# Mutating a nanobody against a PqqD family protein

The target is a PqqD family protein from an Alphaproteobacteria bacterium: MKPETRYKLDTKALTFEKFDDELIVINLARGTYSSLTGGAPAIFDLLAEARSATDIARLFGFDPDKSLERVSEIAAFLHLLVDNGFVGCVADGPSSPPPPNPFAWSEPAIEVFHDLSDLMKLDPIHEVDAEAGWPTKPQ

The starting binder is a nanobody: QVQLQESGGGLVQPGGSLRLSCAASGSPISSYLVGWYRQAPGKQREPVAISVIYDEAFYAEPVKGRFTISRDNAQNKVYLQMNSLKPEDTAVYYCWLKRILSSDESWGQGTQVTVSS

In silico complex, binder last:
């Protein structure tokens, strides 16, 4: 078995805003925006530091050796985050301290919208900056 | 709905090998967690191996190093290579799929593996 892969947010191209139970992430490099719900915002927050799927499972209070389904679900979500440009793989390093309270597990959900990508293809004179976040003029 | 059919079970001596197959129909498995569970007589069903997207997989401690899960997304099949089999591996083995980011899951009917001299 290969060493545990660790993942960390790649925030250089990301802008995000939290709303109660939802996290909206704009990925300027990919031209997408995404809605993260359920357990996804908590996992996103944990990835401010490099963590593996087993690290995250422990932080939700699961024993990775007895909770294969939960570790596997977390790993699958992390792969989706890599595929969508939110996180990168990093070398091994020390685990960051856990948060003060255990997280309650909820199944993570993500919906990716490509509307931003369509707008950027049609109107190159509308530059998107990190503070503005969105193009406003469809073609 | 995904339908699952296992095959490849049987009687084998300790130290032997078996390869289980699971054929999926109704949906591509590429968007699923795929895995194998087992249930020995009088025990609860337990996970054995789960394949995540690409080449990542997780194994129950008693089978690490002896069992290998694999998937073939093009043929819509899941496999479990079982080496160095022990009597305690005797169980009904179930193919299992769960849609990523969903509570939807599907189970096969099971295939018996018996390890006995």
């Amino acid at each position: 078995m290969k060493p545990e892969t660790r993942y960390k947010l790649d925030t250089k191209a990301l802008t995000f805003e939290k709303f109660d139970d939802e996290l909206i992430v704009i990925n300027l490099a990919r031209g997408t925006y995404s809605s993260l719900t359920g357990g996804a915002p908590a996992i996103f927050d944990l990835l401010a530091e490099a963590r593996s799927a087993t690290d995250i499972a422990r932080l939700f209070g699961f024993d990775p050796d007895k909770s294969l389904e939960r570790v596997s679900e977390i790993a699958a979500f992390l792969h989706l985050l890599v595929d969508n440009g939110f996180v990168g793989c990093v070398a091994d390093g020390p685990s960051s301290p856990p948060p003060p309270n255990p997280f309650a597990w909820s199944e993570p959900a993500i919906e990716v919208f490509h509307d931003l990508s369509d707008l950027m293809k049609l109107d190159p004179i509308h530059e998107v900056d990190a503070e503005a976040g969105w193009p406003t003029k469809p073609q | 709905q995904v339908q699952l059919q296992e095959s490849g079970g049987g009687l084998v001596q300790p130290g032997g090998s078996l390869r289980l197959s699971c054929a999926a129909s109704g949906s591509p498995i590429s968007s699923y967690l795929v895995g194998w569970y087992r249930q020995a007589p009088g025990k609860q069903r337990e996970p054995v191996a789960i394949s995540v997207i690409y080449d990542e997989a997780f194994y129950a401690e008693p089978v690490k190093g002896r069992f290998t899960i694999s998937r073939d997304n093009a043929q819509n099949k899941v496999y479990l290579q079982m080496n160095s089999l022990k009597p305690e591996d005797t169980a009904v083995y179930y193919c299992w799929l769960k849609r990523i980011l969903s509570s939807d899951e599907s189970w096969g009917q099971g295939t018996q593996v018996t390890v006995s001299s």

The site centers on a target helix with an acidic stretch (Glu69, Glu73) and nonpolar patches (Leu68, Val71, Ala75, Ala76, Leu80). The nanobody meets it with all three CDR loops and some framework. Numbering is sequential along each chain, not by an antibody scheme.

Every structure and outcome here is a computed prediction, with no binding measured. Each candidate is built on, and compared with, the parent sequence: the best design so far.

## I50M/S102L

Does I50M/S102L weaken the interaction?

Result: Yes, the predicted interaction weakens sharply. The binder's Ile50 rests against the target's Leu68, Glu69 and Ser72, while its Ser102 only grazes the target's Glu107. With Met and Leu there, the binder has no reliable placement. Flexible methionine may fit the helix less snugly, but either mutation could be responsible.

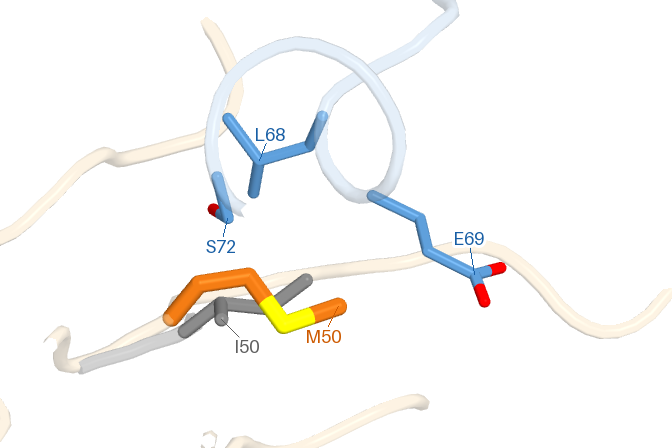
I50M, with the old side chain in gray, the new in orange, and the target's Leu68, Glu69 and Ser72 in blue. In every panel, a dashed line is a polar contact in that particular model; a bond that most other predictions lack is treated as absent in the text.

## I50V/I100F

I50V/I100F: keep or toss, binding-wise?

Result: Toss; predicted binding is far worse, and no convincing complex forms. Valine shortens the binder's side chain at 50, while phenylalanine adds bulk where Ile100 meets the target's Ala76. A gap, a clash or both could follow.

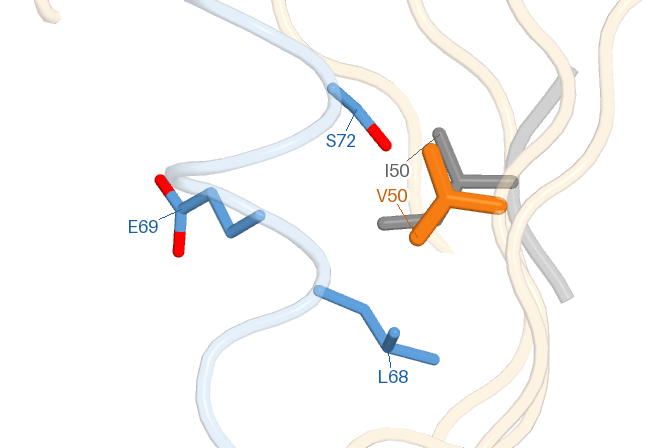
I50V beside the target's Leu68, Glu69 and Ser72.

## I50L/L101N

Good or bad for binding: I50L/L101N?

Result: Very bad, as modelled. The binder's Leu101 lies against the target's Phe77, Leu80, Pro108 and Ala109. Asparagine makes that position polar, and leucine moves the branch point at 50. The resulting placement is too uncertain to separate their effects.

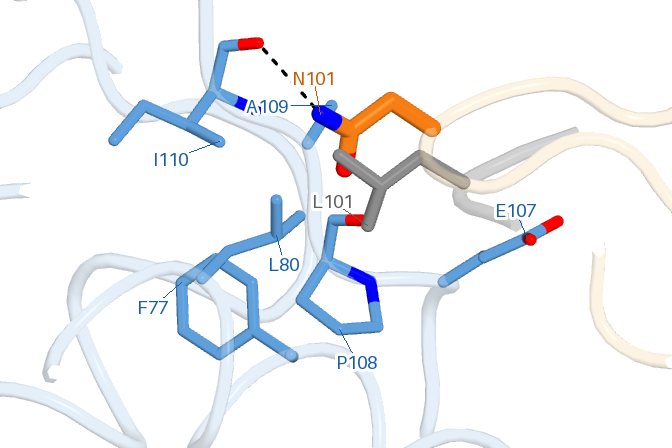
L101N among the target's Phe77, Leu80 and residues 107–110.

## D55Y/E56M

Does D55Y/E56M weaken the interaction?

Result: Yes, a weaker interaction is predicted. The binder's Glu56 hydrogen-bonds to the target's His79, whereas Met56 leans on the target's Met1. Binder position 55 goes from brushing the target's Lys2 to brushing Met1, and the binder's Phe58 picks up the target's Pro3. These contacts with a probably mobile terminus seem a poor trade for the hydrogen bond.

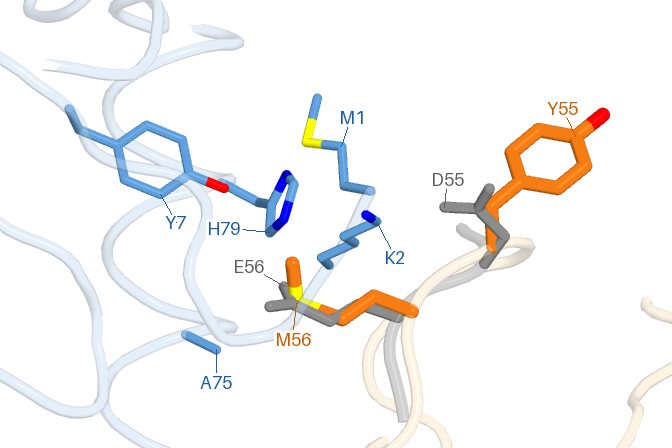
D55Y and E56M near the target's Met1, Lys2 and His79.

## I50V/K98R

I50V/K98R: keep or toss, binding-wise?

Result: Toss; computed binding falls steeply, leaving no dependable pose. The binder's Lys98 forms salt bridges with the target's Glu69 and Glu73. Arginine keeps the charge but changes its geometry, and the shorter Val50 may also contribute.

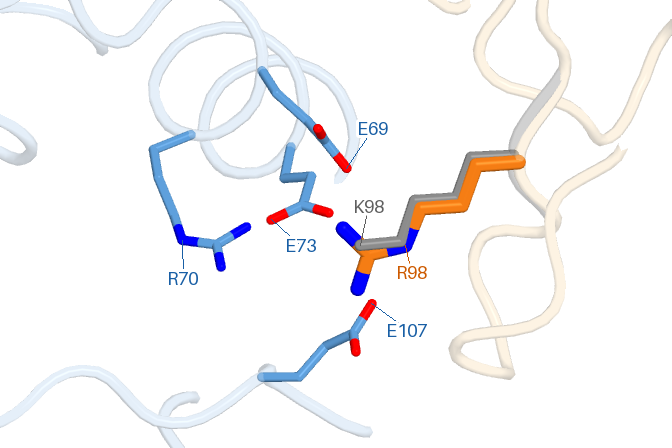
K98R laid onto the parent's pose, near the target's Glu69, Arg70, Glu73 and Glu107.

## I50V/S102D

Good or bad for binding: I50V/S102D?

Result: Predicted to be very bad. Again the binder finds no clear placement. Its Asp102 could repel the target's Glu107, though Val50 recurring with different partners makes that mutation a suspect too.

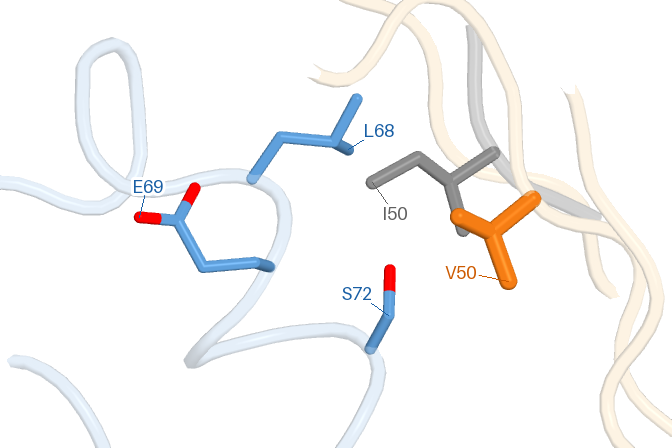
I50V at the target's Leu68, Glu69 and Ser72.

## F58M/S102G

Does F58M/S102G weaken the interaction?

Result: Yes, greatly, according to the prediction, which settles on no trustworthy pose. The binder's Phe58 covers the target's Val71, Ser72 and Ala75, and methionine lacks its broad, flat face. Gly102 removes a side chain that hardly met the target, but it also loosens CDR3.

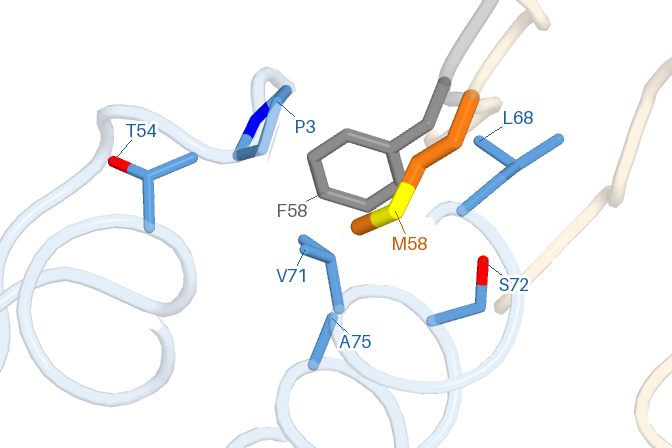
F58M beside the target's Val71, Ser72 and Ala75.

## I53T/F58Y

I53T/F58Y: keep or toss, binding-wise?

Result: Keep; predicted binding improves. The binder's Ile53 only skims the target's His79, but Thr53 settles against it. The binder's Tyr58 preserves the ring's contacts and also reaches the target's Leu68. A small polar neighbor may suit the histidine, though either mutation could supply the gain. Both enter the parent sequence.

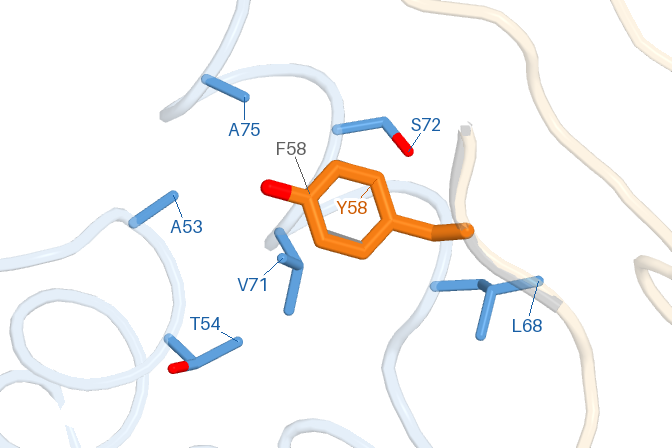
F58Y beside the target's Leu68, Val71, Ser72 and Ala75.

## L33F/S102A

Good or bad for binding: L33F/S102A?

Result: Very bad in the model, with no credible pose. The binder's Leu33 fits against the target's Ser72, Glu73 and Ala76, where a rigid ring may be too large. Its Ser102 has no consistent contact for alanine to lose.

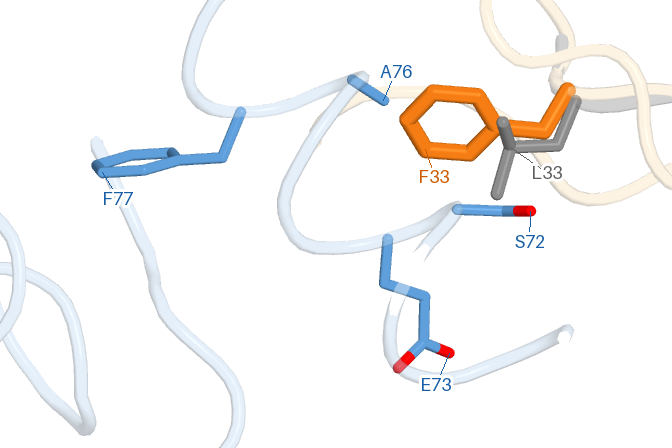
L33F laid onto the parent's pose, by the target's Ser72, Glu73, Ala76 and Phe77.

## Y58F/S102G

Does Y58F/S102G weaken the interaction?

Result: No, the predicted interaction tightens. Restored to phenylalanine, binder position 58 trades the target's Leu68 for Thr54 and keeps Val71, Ser72 and Ala75. Around the target's His79, the binder's Thr53 switches from packing to hydrogen bonding, and its Val52 and Tyr54 gain contact.

Like serine, the binder's Gly102 makes no lasting contact, so any benefit may come through loop shape. Its presence here suggests that Met58 was the problem in F58M/S102G. The parent sequence is now the start plus I53T/S102G.

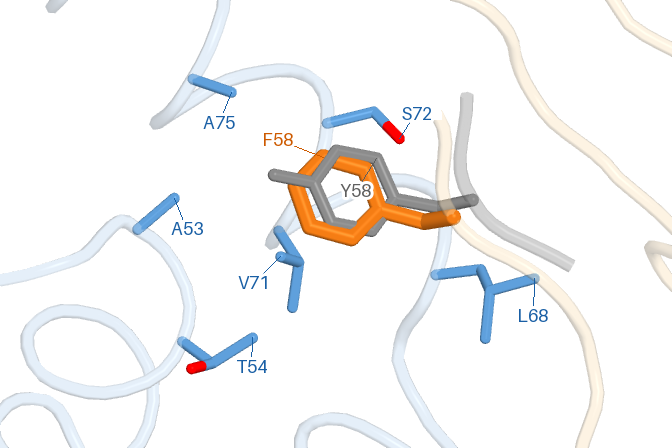
Y58F beside the target's Thr54, Leu68, Val71, Ser72 and Ala75.

## Y59E/K98M

Y59E/K98M: keep or toss, binding-wise?

Result: Toss; binding is expected to be much worse, and the pose becomes unreliable. The binder's Met98 cannot form lysine's salt bridges with the target's Glu69 and Glu73, a likely cause. Its Glu59 also brings negative charge toward an acidic surface, replacing a tyrosine that only brushed the target's Leu68.

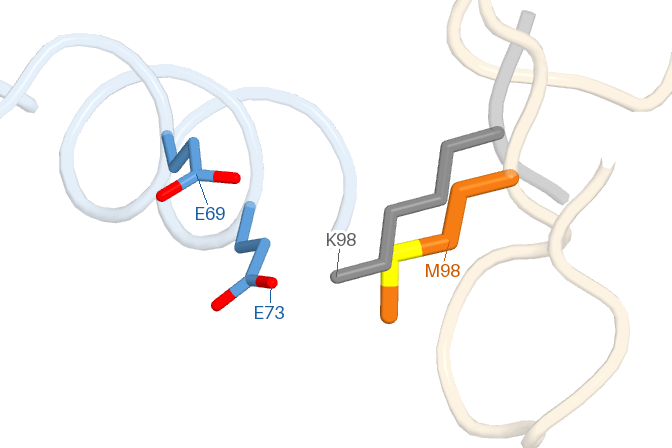
K98M facing the target's Glu69 and Glu73.

## S31N/L101N

Good or bad for binding: S31N/L101N?

Result: Good, as predicted for this parent. The binder's Leu101 touches the target's Phe77 and Leu80. Asn101 gives up Phe77, keeps Leu80, and reaches the target's Ile110, hydrogen-bonding to its backbone. An amide is well suited to pairing with an exposed strand edge.

The binder's Ile100 gains the target's Leu80, and its Lys98 adds a salt bridge to the target's Glu107, although it also nears the like-charged Arg70. The binder's Glu56 loses a hydrogen bond to the target's Tyr7.

Binder position 31 makes no consistent contact before or after, so Asn101 is the likelier contributor. Its earlier showing may reflect Leu50 or the different parent. Both mutations join the parent sequence.

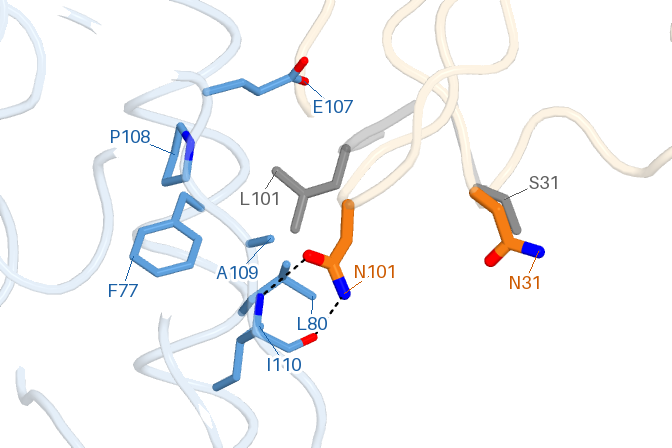
L101N and S31N, with the target's Phe77, Leu80 and residues 107–110.

## L33I/I50L

Does L33I/I50L weaken the interaction?

Result: Yes, the modelled interaction weakens. The binder's Ile33 keeps the target's Ser72 and Glu73 and adds Ala76, while its Leu50 touches the same residues as Ile50. However, the binder's Lys98 moves away from the target's Arg70 and loses its salt bridge to Glu69. Altered branching may shift the fit enough to disturb that charge pair.

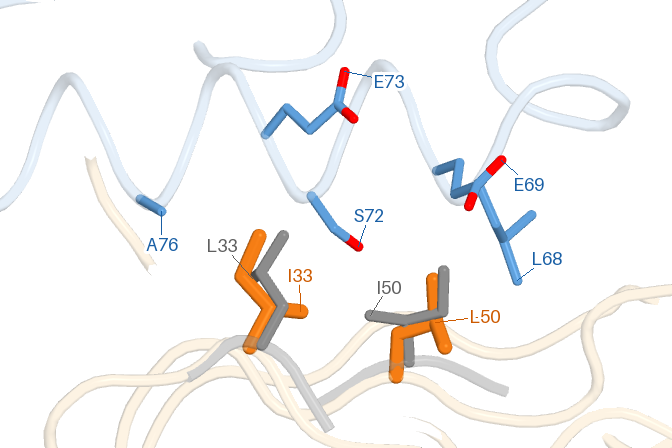
L33I and I50L along the target's Leu68, Glu69, Ser72, Glu73 and Ala76.

## L33F/G102L

L33F/G102L: keep or toss, binding-wise?

Result: Toss; predicted binding worsens. The binder adopts a different pose, its Phe33 leaving the target's Ser72 and Glu73 for the target's Phe19, Ile24 and Tyr33. Its Leu102 lacks even glycine's glancing contact with the target's Glu107. The move fits the idea that a ring at 33 crowds the original site.

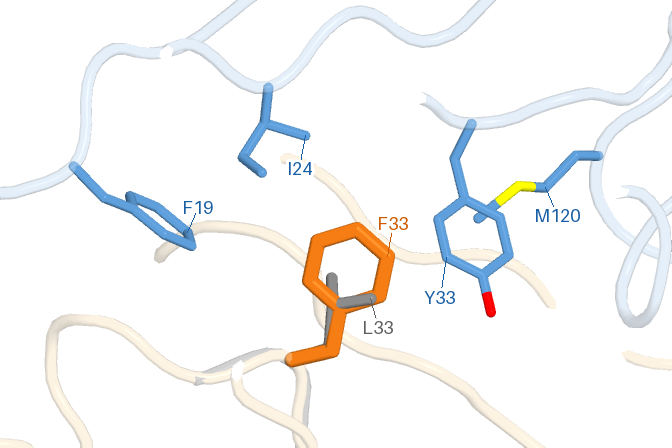
L33F with the old binder laid onto the new pose, near the target's Phe19, Ile24, Tyr33 and Met120.

## I100Y/G102Q

Good or bad for binding: I100Y/G102Q?

Result: Bad, by the prediction. The binder's Tyr100 still meets the target's Ala76 and Leu80, and its Gln102 still only skims Glu107. The binder's Tyr37 gains packing with the target's Glu69, as does its Asn101 with Ala109. But the binder's Trp96 and Lys98 both lose Glu69, with Lys98 also leaving the target's Arg70. The added bulk may displace CDR3.

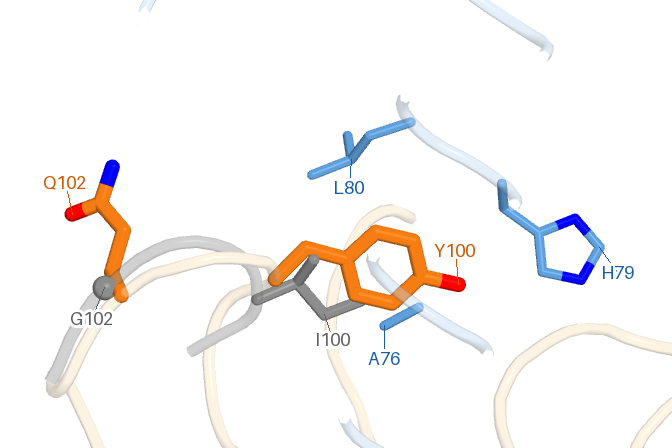
I100Y and G102Q, with the target's Ala76, His79 and Leu80.

## D55N/Y59R

Does D55N/Y59R weaken the interaction?

Result: Yes, the computed interaction is weaker. Binder position 55 has no stable contact either way. The binder's Tyr59 lightly touches the target's Asp65 and Leu68, and Arg59 retains only the Leu68 touch. These small differences do not explain the decline.

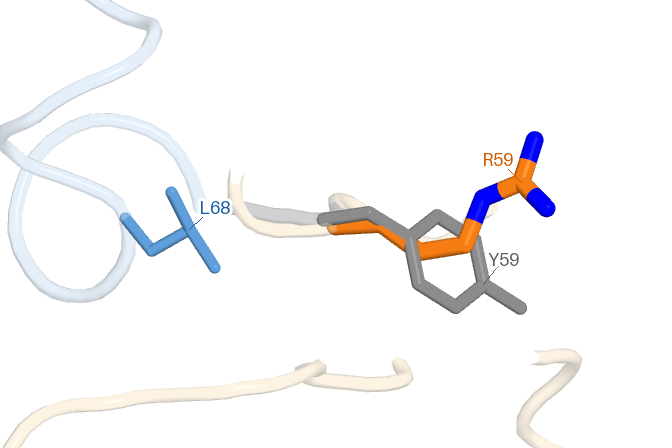
Y59R near the target's Leu68.

## L33Y/F58L

L33Y/F58L: keep or toss, binding-wise?

Result: Toss; predicted binding drops heavily, and no well-defined complex emerges. The binder's Tyr33 adds a ring where leucine met the target's Ser72 and Glu73, while its Leu58 removes the ring over Val71, Ser72 and Ala75. Either could spoil the fit.

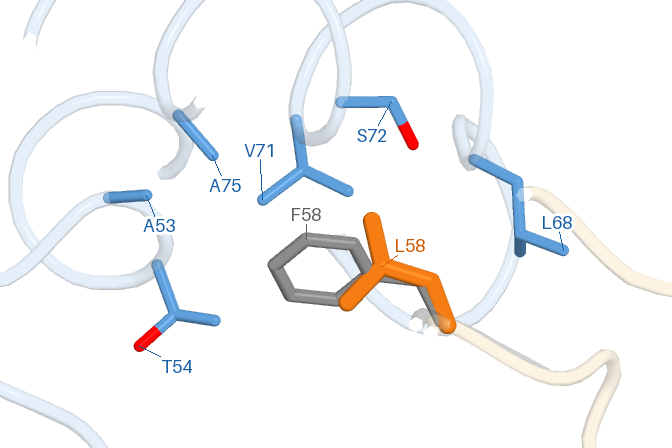
F58L laid onto the parent's pose, by the target's Val71, Ser72 and Ala75.

## L33W/I100V

Good or bad for binding: L33W/I100V?

Result: Very bad, as computed, with the binder's placement left uncertain. Tryptophan at binder position 33 probably crowds the target's Ser72 and Glu73, and the shorter Val100 may loosen contact with its Ala76 and Leu80.

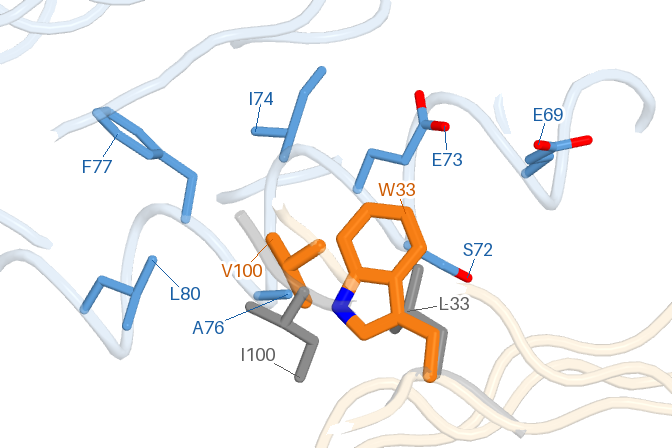
L33W and I100V laid onto the parent's pose, near the target's Ser72, Glu73, Ala76 and Leu80.

## The best design

The best design carries S31N/I53T/L101N/S102G: QVQLQESGGGLVQPGGSLRLSCAASGSPISNYLVGWYRQAPGKQREPVAISVTYDEAFYAEPVKGRFTISRDNAQNKVYLQMNSLKPEDTAVYYCWLKRINGSDESWGQGTQVTVSS

It is predicted to bind far better than the start, with a confidently modelled interface.

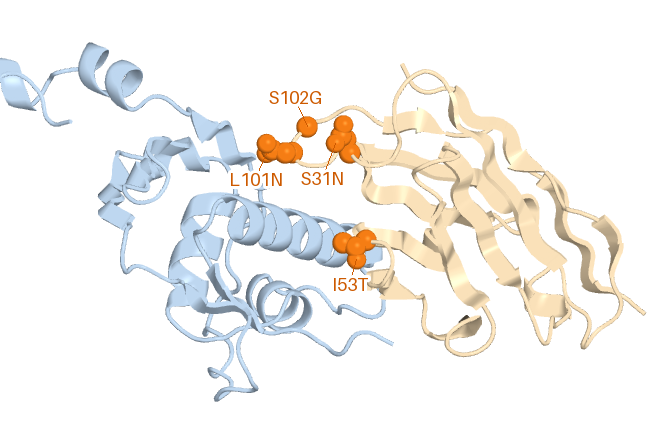
The final complex, with the target in pale blue, the binder in pale orange and the mutated side chains as orange spheres.

## What this target wants

The predictions favor closely fitted nonpolar side chains along the target's helix: the binder's Leu33, Ile50, Val52 and Ile100, plus an aromatic ring at 58. At the acidic stretch they favor the binder's Lys98, paired with the target's Glu69, Glu73 and Glu107, while the binder's Tyr37 and Trp96 also hold Glu69.

At the edges they favor polar partners: the binder's Thr53 and Glu56 at the target's His79, and its Asn101 at the backbone of the target's Ile110, followed by a flexible Gly102.

They disfavor rings at binder positions 33 and 100, losing the ring at 58, and replacing Ile50, Glu56 or Lys98, even conservatively at 50 and 98. Because the mutations came in pairs, each single-position preference remains an inference.